Researcher: The surface this minibinder covers combines a largely hydrophobic helical face with exposed strand edges, on a GNAT-family N-acetylglutamate synthase from Thermoactinomycetaceae.

The target sequence is: MFTVRRAIPEDREAILQLLQQAGVSEKGVDRHLGNFLLVEEPLEGRKVGTAGLEIHGDRGLLRSFIMERNAWNAKTGMELIAVVLSFVQRLELKEIYLLTGVSPKIFECFGFQPVKWEELPGEIRDSVDDRVKESAAVPMVYRRIGREIT

The 80-residue starting binder is: MSFEEFLRRNRNFDEDLERDFGFRDDEEESELYLRFSEEEERSYKLEAKRIIRRFIENGGSIEELRRMLEEAREDGVLAL

Predicted complex (target, then binder):
């Protein structure tokens, strides 16, 4: 059984190592460290995955969603996605963005929709590493249905 | 709708979800342990189940999702 928990300052180096090993940008990690989750092995507590959230006003950027191959199967993957999205959705953000290199259909199944790069809010687009902007990554958004309309 | 009423309405759906994802009665319900407060943990687990149920109710294919998740294993990165 893997453990999922919030990051504390002592986890910084482990998170950066996971990002480096996965080739994921470290931009902005220090500024948002407290909103990272860690996945740990049961026996030795080795860090095998992470997911981060950047909060930009009433919008969020879900980023650095990483899991080691050996810890991943369809069951753990589904459970982890559900936990991460539940964590993000509890913050009652108006919109949640992510950038994915895997099939967008995975996140479409959870209510995300593809958007163009120029449709990203400026504060979110500016937080994304330029190298990611030049990649084949697909930006996606989840928009909460407003409470103002019955 | 109360949580108890929600579970009552979705009782058969809950059993189908457990069967379709290979959960067994003699195993842990989840492979993930959430190191949160007990109240937060129950809230996250419930919301996680609701997210999966909503996916299936919206016409999601469990078999297709399993295949896509297995393919994503090779990358190890779901979001950048």
């Amino acid at each position: 059984m893997f453990t999922v928990r919030r990051a504390i300052p002592e986890d910084r180096e482990a998170i950066l190592q996971l990002l480096q090993q996965a080739g994921v940008s470290e931009k902005g990690v220090d500024r948002h460290l407290g909103n990272f989750l860690l996945v740990e092995e049961p026996l030795e507590g080795r860090k095998v995955g992470t997911a981060g959230l950047e909060i930009h006003g009433d919008r969020g950027l879900l980023r650095s969603f990483i899991m080691e191959r050996n810890a991943w199967n369809a069951k753990t993957g589904m459970e982890l996605i559900a936990v991460v999205l539940s964590f993000v959705q509890r913050l009652e953000l108006k919109e949640i963005y992510l950038l994915t290199g895997v099939s967008p259909k995975i996140f479409e199944c959870f209510g995300f929709q593809p958007v163009k790069w120029e449709e990203l809010p400026g504060e979110i687009r500016d937080s994304v590493d330029d190298r990611v902007k030049e990649s084949a990554a697909v930006p996606m958004v989840y928009r909460r249905i407003g409470r103002e309309i019955t | 709708m109360s949580f108890e009423e929600f579970l009552r309405r979705n009782r058969n759906f809950d059993e189908d979800l457990e069967r379709d994802f290979g959960f067994r009665d003699d195993e842990e319900e989840s492979e993930l342990y959430l190191r949160f407060s007990e109240e937060e943990e129950r809230s996250y687990k419930l919301e996680a189940k609701r997210i999966i149920r909503r996916f299936i109710e919206n016409g999601g294919s469990i078999e297709e999702l399993r295949r896509m998740l297995e393919e994503a294993r090779e990358d190890g990165v779901l979001a950048l």

Modeller: The structures and binding effects are computed, not measured, and may be mistaken. Each variant is compared with the current lead, initially the starting binder. Replacements are always in the binder, and the residues they touch are the target's.

Researcher: What do the loop replacements L34R and L80I do? Leu34 rests on target Val4 and Val83, while Leu80 touches Val132 and forms backbone hydrogen bonds with Ser64 and Leu99.

Modeller: Predicted binding is unchanged. The pose shifts and Arg34 only grazes target Arg5. Ile80 keeps leucine's contacts, probably because backbone bonds depend little on the side chain.

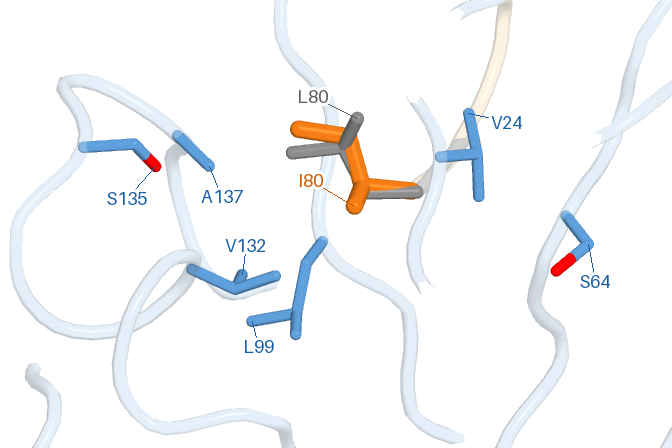
L80I near target Ser64, Leu99 and Val132, with the old side chain gray, the new one orange and target residues blue. Each close-up shows one of several predicted models, with close polar atoms joined by dashes; the description keeps to bonds found in a majority of the models.

Researcher: Next door, Ala79 pairs its backbone with target Ser64 and Phe65. What about A79L?

Modeller: There is no clear predicted change. Leucine keeps those bonds and adds packing, including against target Leu62, Leu98 and Phe107. The site apparently has room, but filling it brings no evident benefit.

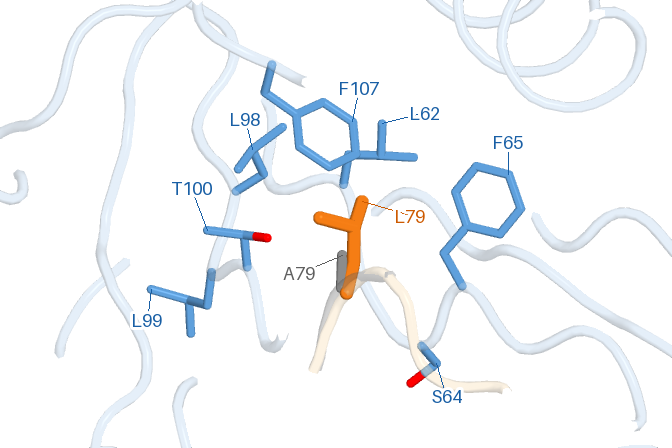
A79L among target Leu62, Phe65, Leu98 and Phe107.

Researcher: And E31A with F55W? Loop residue Glu31 touches target Lys75 and bonds through its backbone to Phe2 and Glu79. Phe55, in helix 3, meets Cys109.

Modeller: Predicted binding stays level. Ala31 keeps the backbone bonds but loses target Lys75, while Trp55 also reaches Lys105. The effects may be small or may cancel.

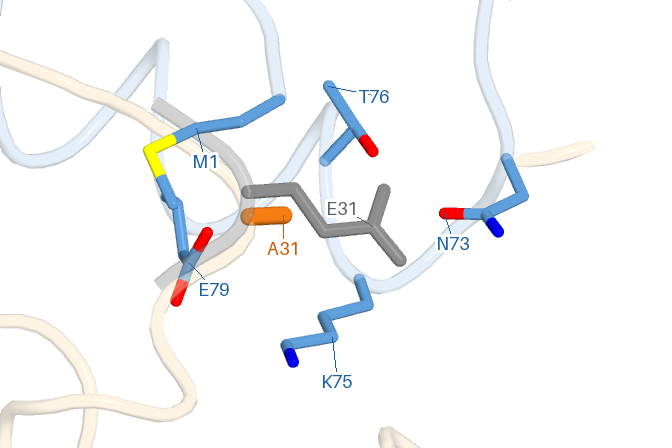
E31A beside target Lys75 and Glu79.

Researcher: Arg73, in binder helix 4, lies against target Arg69 and Trp72 and hydrogen-bonds to their backbones. How does R73D fare?

Modeller: It leaves predicted binding about the same. Aspartate merely brushes target Arg69, but binder helix 3 gains contacts that may compensate.

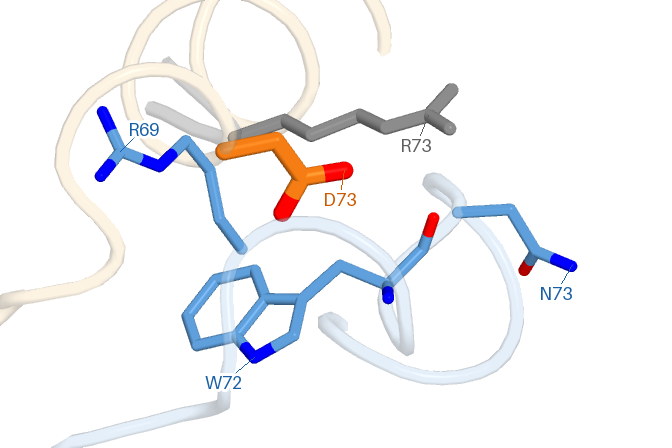
R73D near target Arg69, Trp72 and Asn73.

Researcher: What follows from L32K with E74K? Loop residue Leu32 nestles against target Phe2, Val4, Glu79 and Leu80, while Glu74, in helix 4, hardly reaches Arg69.

Modeller: Predicted binding holds steady. The pose shifts, Lys32 has no stable partner, and the Lys74 backbone bonds to target Arg69. The contacts do not explain why losing the leucine packing is tolerated.

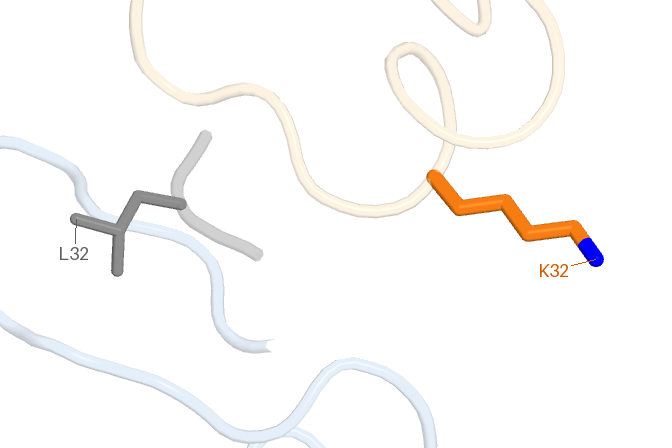
L32K, with the old binder overlaid on the new pose and no target residue close enough to draw.

Researcher: How about F23I and R66K? Loop residue Phe23 touches target Glu79, and Arg66, in helix 4, touches Ala74.

Modeller: Neither a gain nor a loss is predicted. Lys66 still meets target Ala74, and Ile23 makes no lasting contact, suggesting that the ring contributes little here.

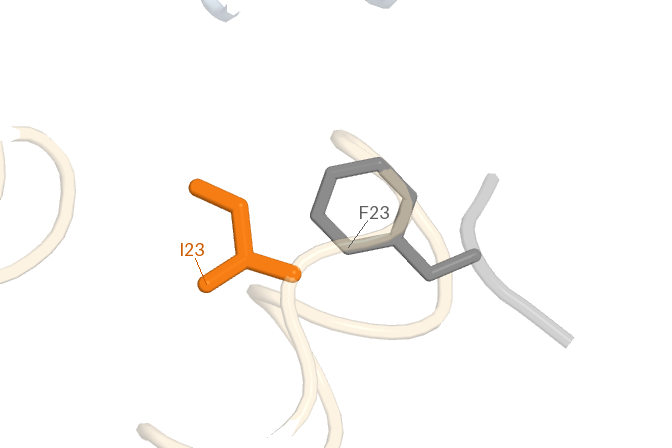
F23I, with the old binder laid over the new pose and no target residue near enough to show.

Researcher: What does R73E do at the arginine that bonds to target Arg69 and Trp72?

Modeller: Predicted binding is reduced, and no reliable arrangement of the complex emerges. Repulsion from target Arg69 is conceivable, but aspartate is tolerated with the same charge, so glutamate's extra length may matter.

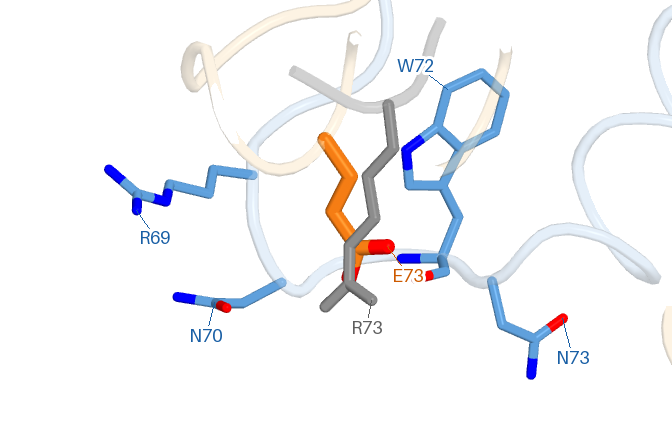
R73E near target Arg69, Asn70 and Trp72.

Researcher: And R35W with Y44F? Loop residue Arg35 pairs backbones with target Val4 and touches Thr3 and the like-charged Arg5. Tyr44, in helix 3, lies on Ser86, Phe87 and Arg90.

Modeller: Predicted binding is unchanged. Trp35 keeps the backbone bond and the contact with target Arg5, while Phe44 meets Val83 and Ser86. Removing the charge and the hydroxyl together seems to offer no net advantage.

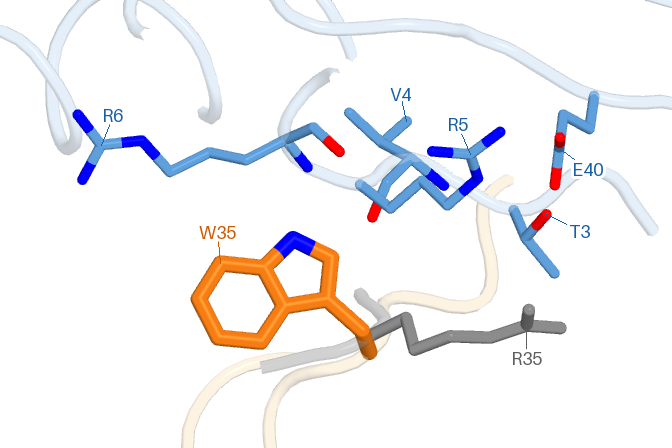
R35W beside target Thr3, Val4 and Arg5.

Researcher: What if Y44I alone replaces that tyrosine against target Ser86, Phe87 and Arg90?

Modeller: That gives a large predicted gain and becomes the current lead. Ile44 sits against target Val83 and Phe87, with a backbone bond to Ser86. Binder Phe36 also reaches target Phe87, and binder Glu40 forms a salt bridge with target Arg6. A smaller aliphatic side chain probably fits this hydrophobic patch better than a ring, letting its neighbours settle in.

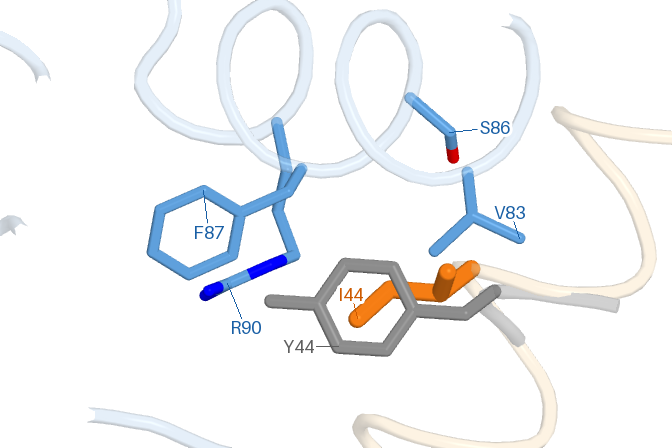
Y44I among target Val83, Ser86, Phe87 and Arg90.

Researcher: What about G60I with A72P? Loop residue Gly60 just skims target Cys109, and Ala72, in helix 4, skims Val102.

Modeller: The predicted loss is large, and the binder cannot be placed with confidence. Proline may disrupt the helix, or the loop may need glycine's flexibility, but neither replacement is isolated.

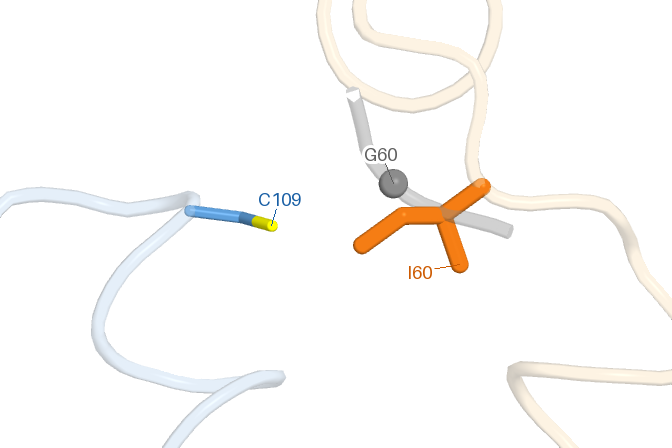
G60I near target Cys109.

Researcher: How do I44L and E71Q compare? Ile44 contacts target Val83, Ser86 and Phe87, whereas Glu71, in helix 4, has no consistent partner.

Modeller: Predicted binding roughly matches the current lead. Leu44 touches target Ser86, Phe87 and Arg90, and Gln71 remains unengaged. An aliphatic side chain of the same size appears to serve similarly, and Ile44 stays.

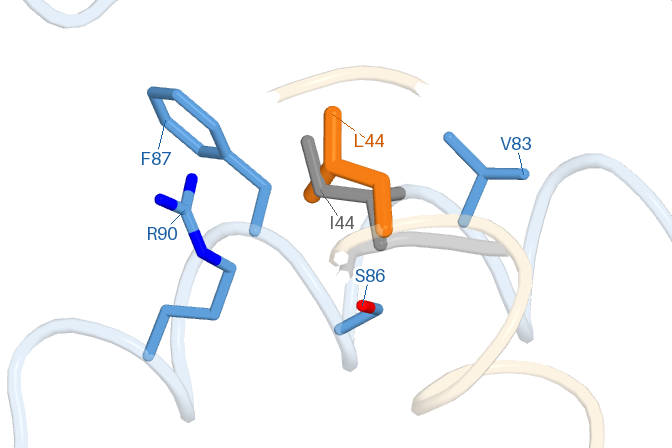
I44L among target Val83, Ser86, Phe87 and Arg90.

Researcher: And F36Y with I44V? Loop residue Phe36 touches target Val4, Arg5, Arg6, Leu37 and Phe87, adjoining the patch under binder Ile44.

Modeller: This pair reduces predicted binding. Tyr36 touches only target Arg90, Val44 meets Glu79 and Val83, and binder Glu40 loses its bridge to target Arg6. The hydroxyl may be hard to bury, or valine may be too small.

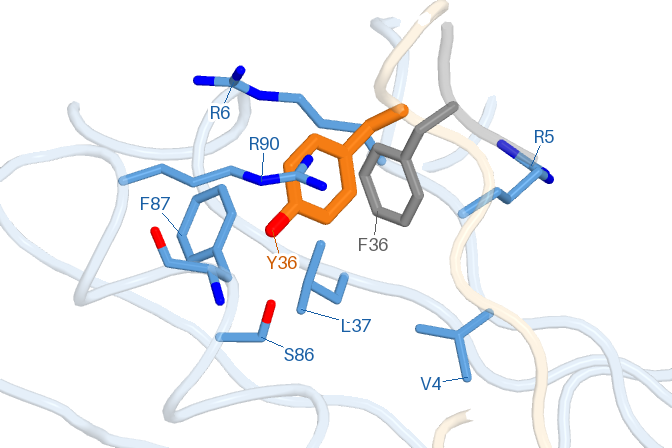
F36Y near target Val4, Arg6, Phe87 and Arg90.

Researcher: What happens with R35N and E40I? Arg35 contacts target Thr3 and Val4, while Glu40, in helix 3, forms salt bridges with Arg6 and Arg90.

Modeller: A loss is predicted. Asn35 keeps the backbone bond to target Val4, and Ile40 lies against Val83, Ser86 and Arg90. Giving up the salt bridges is a plausible cause, though the asparagine could contribute.

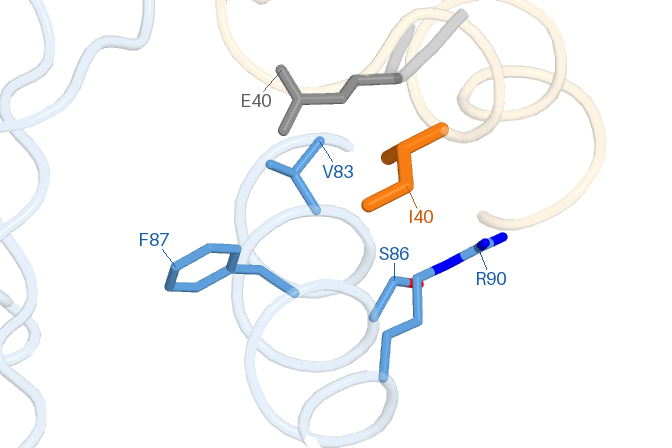
E40I near target Val83, Ser86 and Arg90, with the old binder overlaid on the new pose.

Researcher: What of E41R with G76Q? Glu41, in helix 3, has no regular contact, and loop residue Gly76 pairs backbones with target Met67.

Modeller: Predicted binding is improved, so both join the current lead. Gln76 keeps the pairing and adds contact with target Arg69, while Arg41 has no steady partner. The added packing may help, but so might the altered charge.

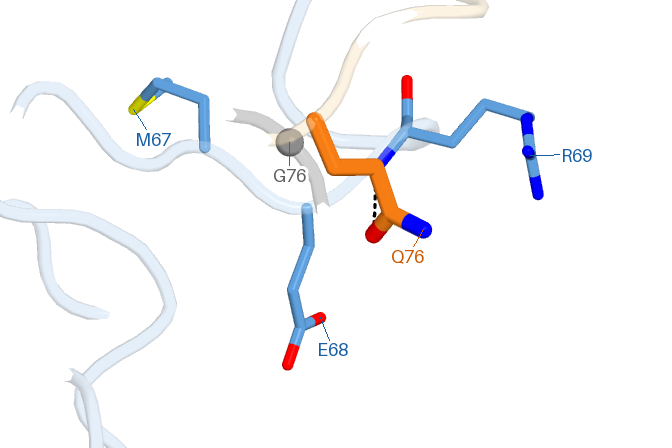
G76Q beside target Met67, Glu68 and Arg69.

Researcher: And L32F with L34V? Leu32 now touches target Phe2, Val4, Thr76 and Glu79, and Leu34 touches Val4.

Modeller: No real difference is predicted. Phe32 additionally reaches target Leu80, while Val34 loses steady contact, so one may offset the other.

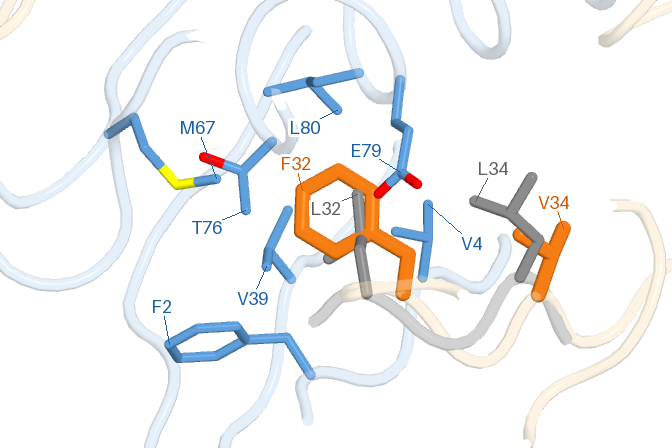
L32F and L34V near target Phe2, Val4, Glu79 and Leu80.

Researcher: In the same loop, what do E31D and Y33L do? Glu31 bonds to target Phe2 and Asn73. Tyr33 rests on Met1 and Thr3 and pairs backbones with Phe2 and Val4.

Modeller: They bring a predicted gain, and both are carried forward. Asp31 only grazes the target's N-terminal residues, Leu33 meets target Glu79, and binder Leu32 takes over the backbone pairing with Val4. The loop seems to realign into a better fit, though neither replacement can be credited alone.

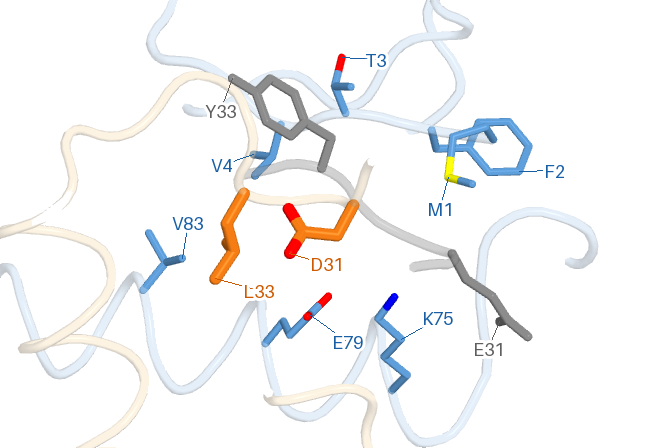
Y33L and E31D near target Phe2, Thr3, Val4 and Glu79.

Researcher: How about F23Y with E47R? Phe23 now touches target Met78 and Glu79, and Glu47, in helix 3, lies along Ala82, Leu85 and Ser86.

Modeller: Predicted binding is reduced. Tyr23 hydrogen-bonds to target Glu79, and Arg47 to Ser86 and Gln89, but they lose Met78 and Leu85 respectively. Binder Ile51 also leaves target Leu85. The new polar bonds probably fail to repay the lost hydrophobic packing.

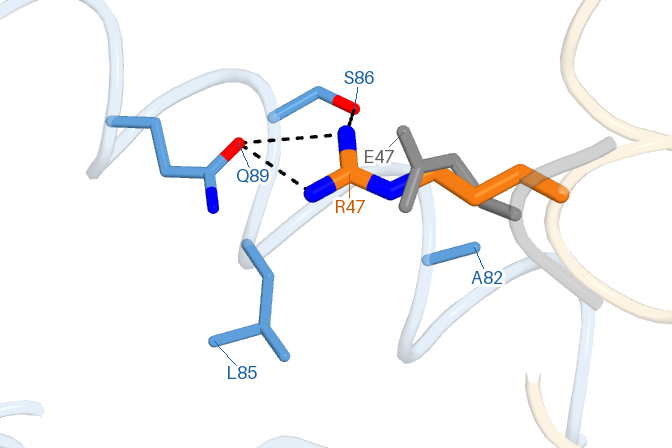
E47R near target Ala82, Leu85, Ser86 and Gln89, with the old binder overlaid on the new pose.

Researcher: Which design is best overall?

Modeller: The one carrying E31D, Y33L, E41R, Y44I and G76Q. Its predicted binding is greatly improved over the start, and its interface is modelled with confidence.

Its sequence is: MSFEEFLRRNRNFDEDLERDFGFRDDEEESDLLLRFSEEERRSIKLEAKRIIRRFIENGGSIEELRRMLEEAREDQVLAL

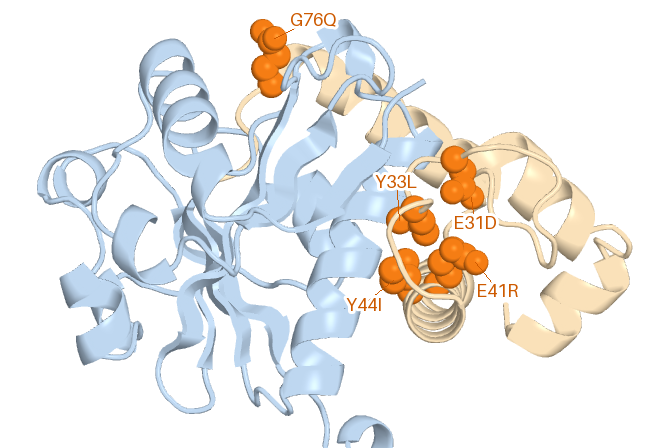
The final complex, with the target pale blue, the binder pale orange and side chains that differ from the start as orange spheres.

Researcher: What does this target want from a binder?

Modeller: The predictions favor hydrophobic cover of its helical face, flanked by backbone pairing. The clearest preference is a medium-sized aliphatic residue at binder position 44, isoleucine or apparently leucine, with Phe36 nearby at target Val83 and Phe87. Binder Ile51, Ile52, Leu65 and Leu69 cover target Met78, although no variant tests them.

On one flank, binder Leu32 pairs with target Val4, in a loop that favors Asp31 and Leu33 together. On the other, binder positions 76 and 78 to 80 pair with target Met67, Phe65, Ser64 and Leu99. That tail accepts several side-chain changes, and Gln76 is favored in combination with Arg41.

The predictions also favor keeping binder Phe23, Phe36, Glu40 and Glu47, though that evidence comes from paired replacements. They argue against glutamate at binder position 73, against combining a bulky residue at 60 with proline at 72, and against trading hydrophobic packing for extra hydrogen bonds.